# Fitting a minibinder to an acidic, tyrosine-rich site on SMI1-KNR4

The site on this SMI1-KNR4 cell-wall protein from Pontibacter lucknowensis mixes tyrosine and histidine rings with carboxylates and exposed loop backbone. A binder has to cover the nonpolar surfaces while offering partners to any polar groups it strips of water.

Target sequence: MGLKCEGSTIESIEKEQNKRGIRLPKAYKDFLRVCGEGAAQLFCGDVIELRHLDYINDSGRETYEAAFGQKCPSNIFFILEHHGYSYCYFKLNDGDNPDLYLLVYGDEVTNELFGKIDHLLDYKIGLLKK

Starting binder, 75 residues: NGRLKELEEILENVDKYTVDEVKQKIEDHFKDNPEALAMARKAFDRIEKTFDDPDIIKRQFVYFAIFVYRVFKNQ

The two are predicted to dock like this:
Amino acid sequence: MGLKCEGSTIESIEKEQNKRGIRLPKAYKDFLRVCGEGAAQLFCGDVIELRHLDYINDSGRETYEAAFGQKCPSNIFFILEHHGYSYCYFKLNDGDNPDLYLLVYGDEVTNELFGKIDHLLDYKIGLLKK
Amino acid sequence: NGRLKELEEILENVDKYTVDEVKQKIEDHFKDNPEALAMARKAFDRIEKTFDDPDIIKRQFVYFAIFVYRVFKNQ
């Protein structure tokens, strides 16, 4: 299958939290421990890596502001960018397994509840089997 | 829409171009819209600081150019 996932260390996750002055939810930290340094086939075309979170959030906040004409709330935290038009985010301080939202700035703009991180993983696994 | 098609053609042929050539083609595309050009250039800076692989950089340039196009189409 060629699935290769590289996880982030606990130390790198703590460093990122301290840098930003935030606490990340357990479900996302668990995801980072598995895939935080890359998951080439499972997340092909996605930017998800811990080391790229500045990029993911800068571009995600810009897209949110373009979509809704207002400043992106400070509690929104982006974790996935796809091809400059699609982003996954959750709200900080929304428990250990927060809801994920999918922001899409295509021909139409949508911002809808996607599910949980497990549902994102199931969705990506399903794409590989097609 | 012919303007989006121009950006899509850059993406279809992106392997034939250097990073600088892709940047120039996108700048030419937006030359008559200074606000779009400025937004595209901010994206170029972010992308170049983030990625080392020229193939990734070139594709990200075009993906974000399409985003910029959509922003100014919807205004």

The structures here are computed, so read every effect on binding as a prediction and none as a measurement. Each mutant is compared with the parent, meaning the best design so far, and mutations are always in the binder.

## F51H + Y63D

Binder F51, in a loop, rests against target V47 and Y55, while Y63 on helix 4 lies against target H83. By the score, the double mutant is far inferior, and it has no reliable docked model. Both mutations make a contact more polar, and aspartate brings negative charge toward an acidic site, so either could be responsible.

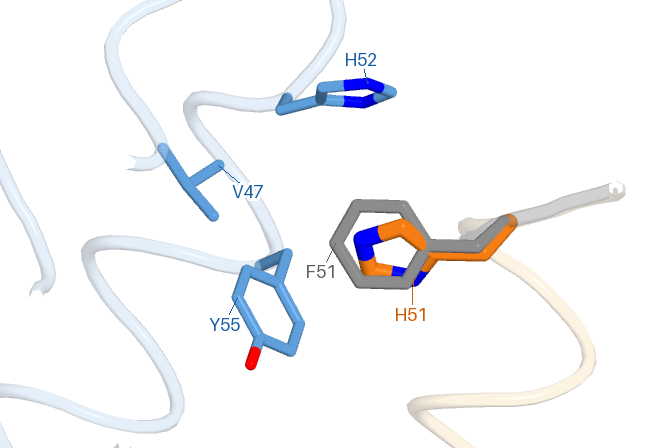
F51H overlaid on the parent's pose near target V47, H52 and Y55, with the old side chain gray, the new one orange and target residues blue. Only one of the repeated predictions is pictured each time, with dashes for its possible hydrogen bonds; a bond that most other predictions lack is treated as absent in the text.

## F64L

On helix 4, binder F64 touches target Y55, S59, E81 and G84. Leucine is inferior by the score. The binder's placement becomes uncertain, perhaps because leucine gives up the ring's reach and offers the surrounding polar groups nothing in return.

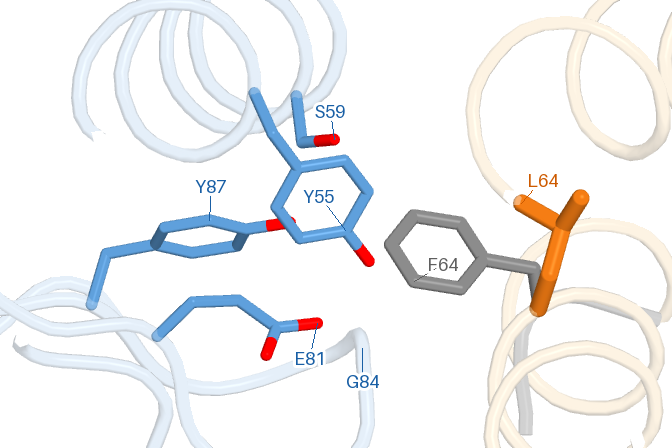
F64L among target Y55, S59, E81, G84 and Y87.

## F64K + V71M

The same phenylalanine becomes lysine, and binder V71, which only grazes target A66 and Y105 from farther along helix 4, becomes methionine. This mutant is superior by the score and becomes the parent.

K64 forms a salt bridge with target E81 and hydrogen bonds to target Y87 and the G84 backbone, while M71 settles against A66 and Y105. Binder Q60 and Y63 also gain hydrogen bonds, to target E81 and H83 respectively. Lysine plausibly satisfies oxygens that phenylalanine merely covers, though its share cannot be separated from methionine's.

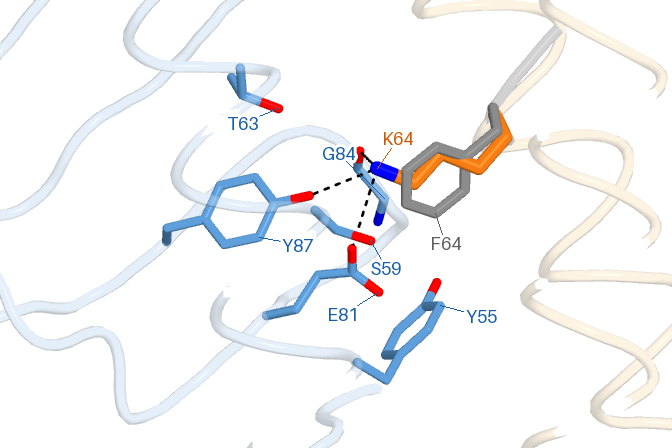
F64K with target Y55, S59, E81, G84 and Y87.

## Q60N

Binder Q60, on helix 4, hydrogen bonds to target Y55 and E81. Shortening it leaves the score about level, and the parent stays. Asparagine scarcely reaches either partner, suggesting that these bonds add little here.

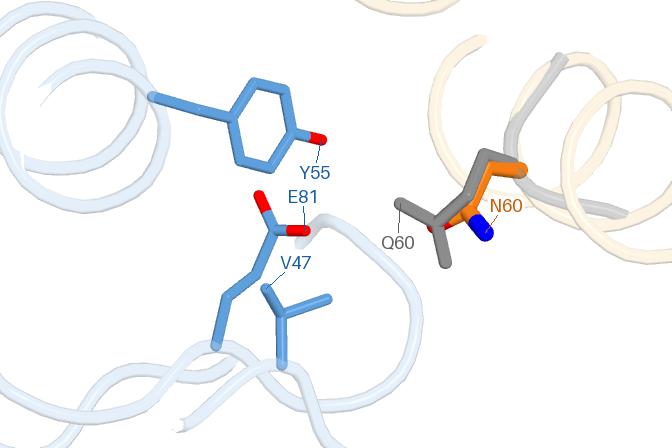
Q60N beside target V47, Y55 and E81.

## F67L + R70I

On helix 4, binder F67 contacts target T63 and Y105, while R70 lies along target Y105 and G106 and pairs with D107. The mutant is comparable by the score and is not kept.

L67 touches target Y85 and Y105, and I70 still covers Y105 and G106. Binder K73 takes over the salt bridge to D107, which may offset the lost arginine.

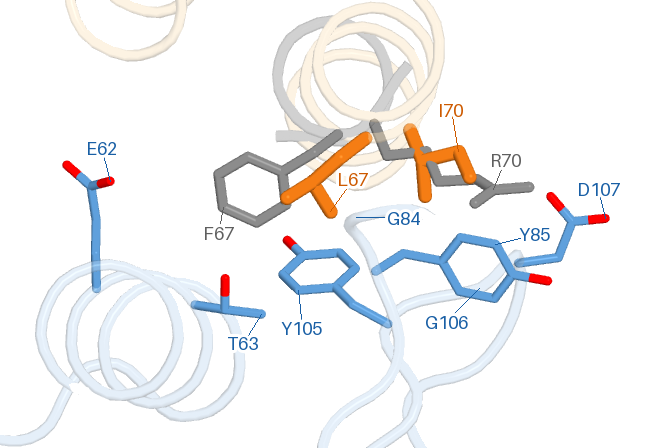
F67L + R70I with target T63, Y85, Y105, G106 and D107.

## Y63F + R70Q

Binder Y63 both touches and hydrogen bonds to target H83, and R70 supplies the charge opposite target D107. Replacing both gives a design inferior by the score.

F63 keeps the contact without the hydrogen bond. Q70 makes a neutral hydrogen bond to D107, with binder K73 again supplying a salt bridge. The missing hydroxyl is a reasonable suspect, but the pair does not isolate it.

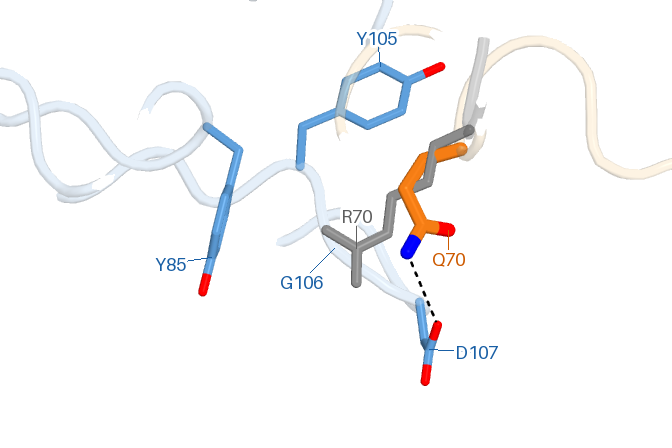
R70Q near target Y105, G106 and D107.

## F51Y + F67M

In this parent, binder F51 nestles against target V47, H52 and Y55, and F67 meets target T63 and Y105. The score puts the mutant far below the parent, and no dependable complex emerges. A hydroxyl may be hard to bury at position 51, or flexible methionine may replace the other ring poorly.

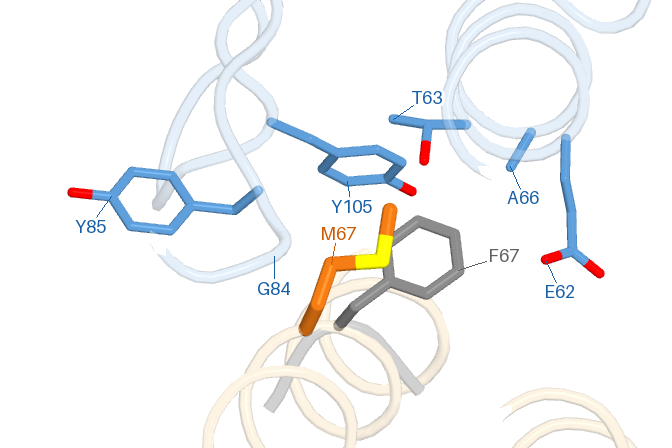
F67M near target E62, T63, A66 and Y105.

## Y63A

This mutation removes both the ring and the hydroxyl that engage target H83. Alanine proves inferior by the score. It still touches H83 but loses the hydrogen bond, and a new salt bridge from binder K73 to target D107 apparently does not compensate. Tyrosine probably contributes through its size, its hydroxyl or both.

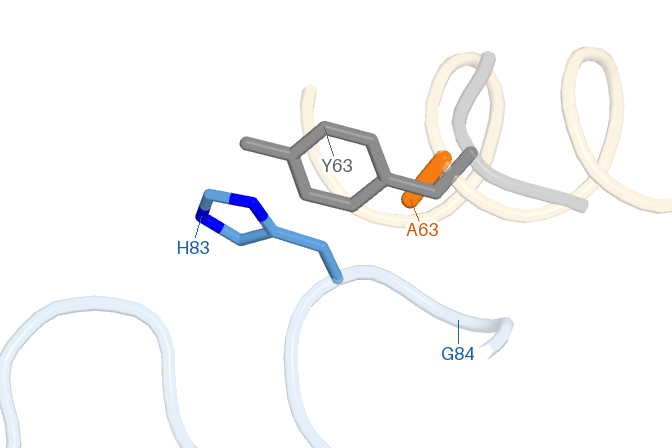
Y63A beside target H83 and G84.

## T50A

Binder T50, on helix 3, leans on target H52 and Y55. The score is essentially unchanged, so threonine stays. Alanine keeps the Y55 contact and hydrogen bonds to H52 through its backbone, so threonine's hydroxyl and methyl seem dispensable.

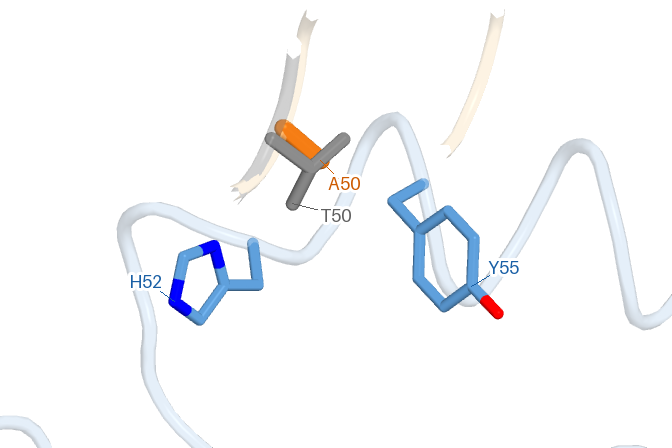
T50A against target H52 and Y55.

## T50I + K64Q

Isoleucine adds bulk beside target H52 and Y55, and glutamine replaces the lysine that engages target E81, G84 and Y87. The result is far inferior by the score and cannot be placed with confidence. Losing the charge opposite E81 is a likely cost, although crowding at binder position 50 could also matter.

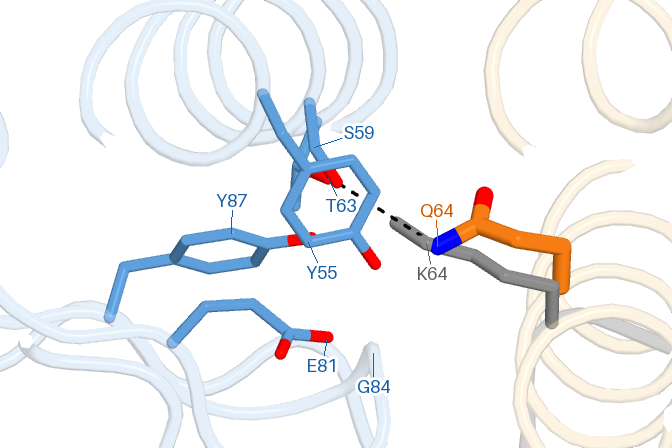
K64Q among target S59, E81, G84 and Y87.

## F51L

Here the binder ring against target V47, H52 and Y55 is replaced on its own. By the score, leucine is greatly inferior, with no trustworthy bound arrangement. Hydrophobicity alone seems insufficient, and this patch probably needs phenylalanine's broad, flat shape.

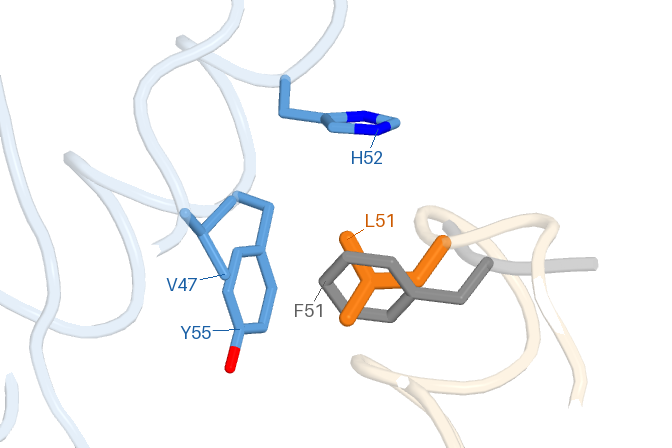
F51L with target V47, H52 and Y55.

## T50W

The binder's small threonine beside target H52 and Y55 becomes tryptophan. This mutant is far inferior by the score. W50 contacts target D54 and Y55 but leaves H52, and binder I47 loses its contact with Y55. Since alanine is tolerated, the likely problem is bulk disturbing the local fit.

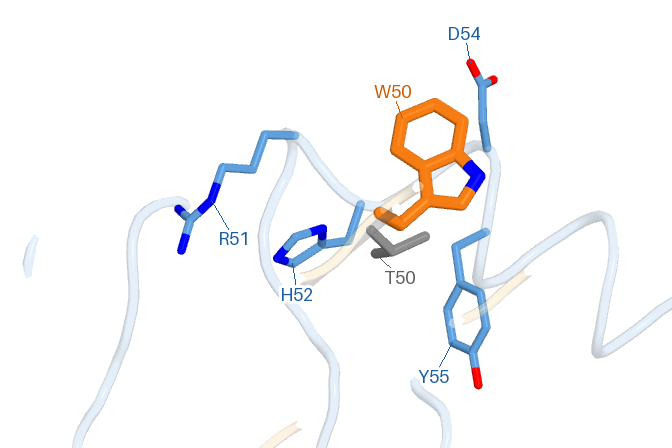
T50W near target R51, H52, D54 and Y55.

## Y63I + K73R

Binder Y63 engages target H83, whereas K73, also on helix 4, only brushes target D107. The pair comes out far inferior by the score, and its docking is unresolved. Losing tyrosine fits the Y63A result, and beta-branched isoleucine may suit the helix poorly, but an effect of arginine cannot be excluded.

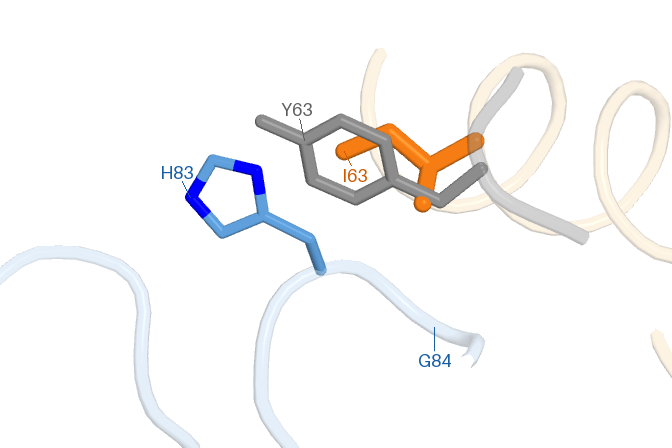
Y63I beside target H83 and G84.

## Q60K + F67Y

Binder Q60 hydrogen bonds to target Y55 and E81, and F67 sits against target T63 and Y105. The score rates this mutant far inferior.

Y67 keeps the ring contacts. K60 forms a salt bridge with E81, but binder K64 loses its own, and binder Y63 loses its hydrogen bond to target H83. The added lysine may be competing for an acid that already has a partner, though the new hydroxyl could also cost something.

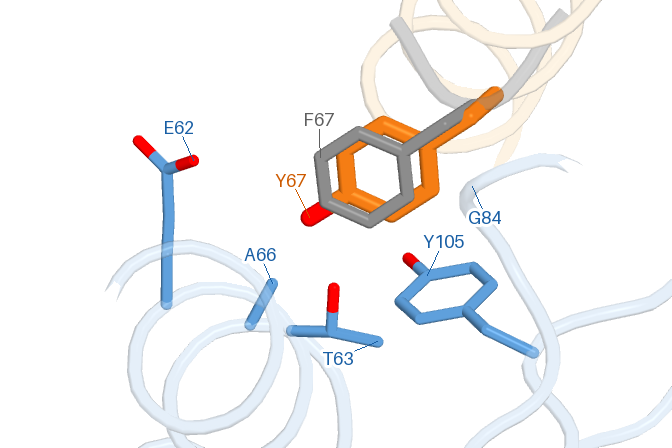
F67Y near target E62, T63, A66 and Y105.

## N74R

Near the end of helix 4, binder N74 makes only glancing contact with target Y105. Arginine is superior by the score and is carried forward.

R74 lies against target Y105 and V109 and hydrogen bonds to the backbone of G106 and D107. Its length probably lets it reach loop carbonyls that asparagine cannot. Meanwhile, binder K64 trades its contacts with target G84 for a hydrogen bond to S59.

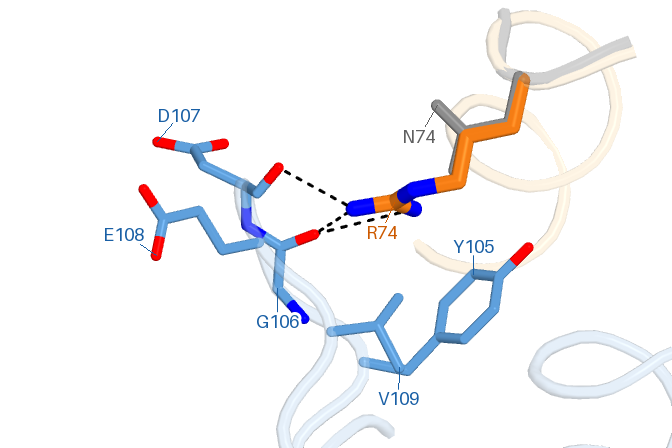
N74R with target Y105, G106, D107 and V109.

## Q60N + R70K

Binder Q60 still bonds to target Y55 and E81, and R70 spans target Y105, G106 and D107. Together, the mutations are far inferior by the score.

N60 again falls short of its partners. K70 keeps the D107 salt bridge but leaves Y105, and binder R74 loses its bond to the G106 backbone. Because Q60N alone is neutral in the earlier parent, suspicion falls on R70K.

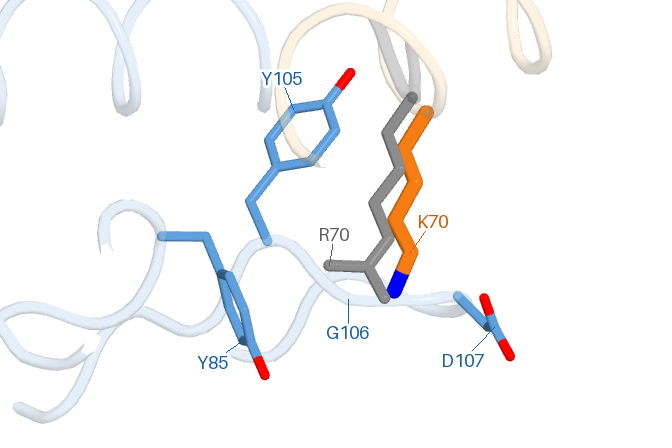
R70K near target Y85, Y105, G106 and D107.

## D45E + I47V

On helix 3, binder D45 has no persistent target contact, and I47 touches target Y55. This pair is superior by the score and becomes the parent.

E45 likewise makes no lasting contact, binder V47 still meets Y55, and binder K64 now touches that ring too. These small shifts do not clearly explain the gain, and neither mutation can take sole credit.

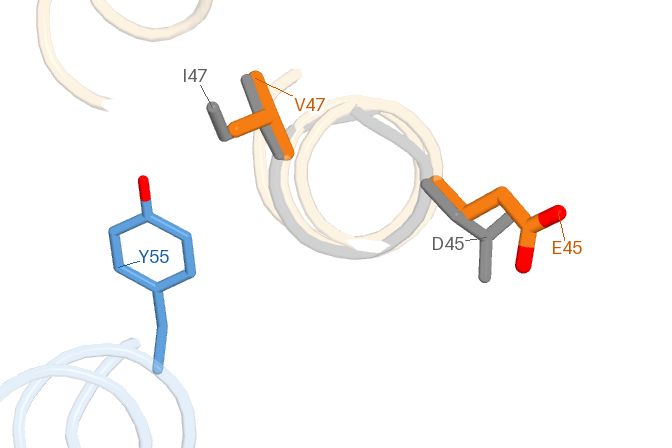
D45E + I47V with target Y55.

## R70K

Binder R70 now hydrogen bonds to the target Y105 backbone, besides touching Y105 and G106 and pairing with D107. Lysine alone is far inferior by the score.

K70 keeps the salt bridge and packing but loses the backbone bond, suggesting that arginine's geometry matters beyond its charge. That need may depend on context, since isoleucine is tolerated alongside F67L in a parent without R74.

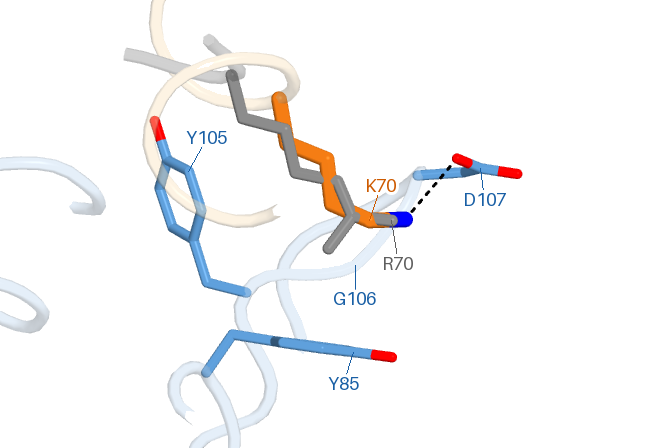
R70K against target Y105, G106 and D107.

## What this target wants

The best design carries D45E + I47V + F64K + V71M + N74R. It is far superior to the start by the score, and its interface is predicted with confidence.

Final binder: NGRLKELEEILENVDKYTVDEVKQKIEDHFKDNPEALAMARKAFERVEKTFDDPDIIKRQFVYKAIFVYRMFKRQ

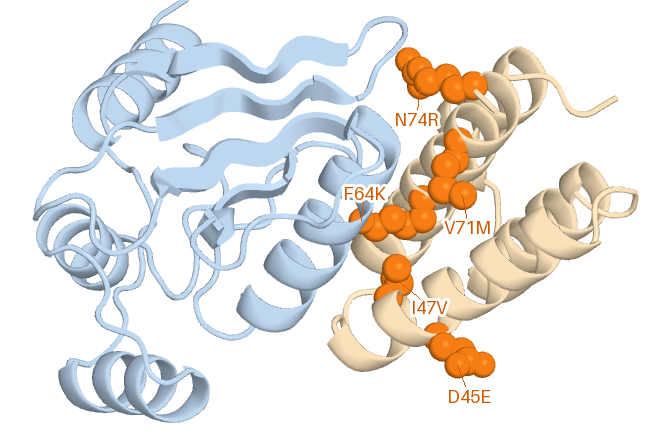
The final complex, with the target pale blue, the binder pale orange and side chains that differ from the start as orange spheres.

Around target Y55, the predictions favor phenylalanine at binder position 51, a small residue at 50, and valine at 47, tested only with E45. On helix 4, they favor tyrosine at 63 against target H83 and lysine at 64 facing target E81. Nonpolar binder F67 and M71 cover the area around target A66, while arginines at 70 and 74 lie on target Y105 and bond to the nearby backbone.

The predictions disfavor bulk at binder position 50, leucine at 51 or 64, and removing Y63. Position 60 tolerates asparagine, but lysine there may compete with K64. Positive charge alone does not secure better predicted binding at this acidic site: lysine at 70 keeps the salt bridge and still falls far short of arginine.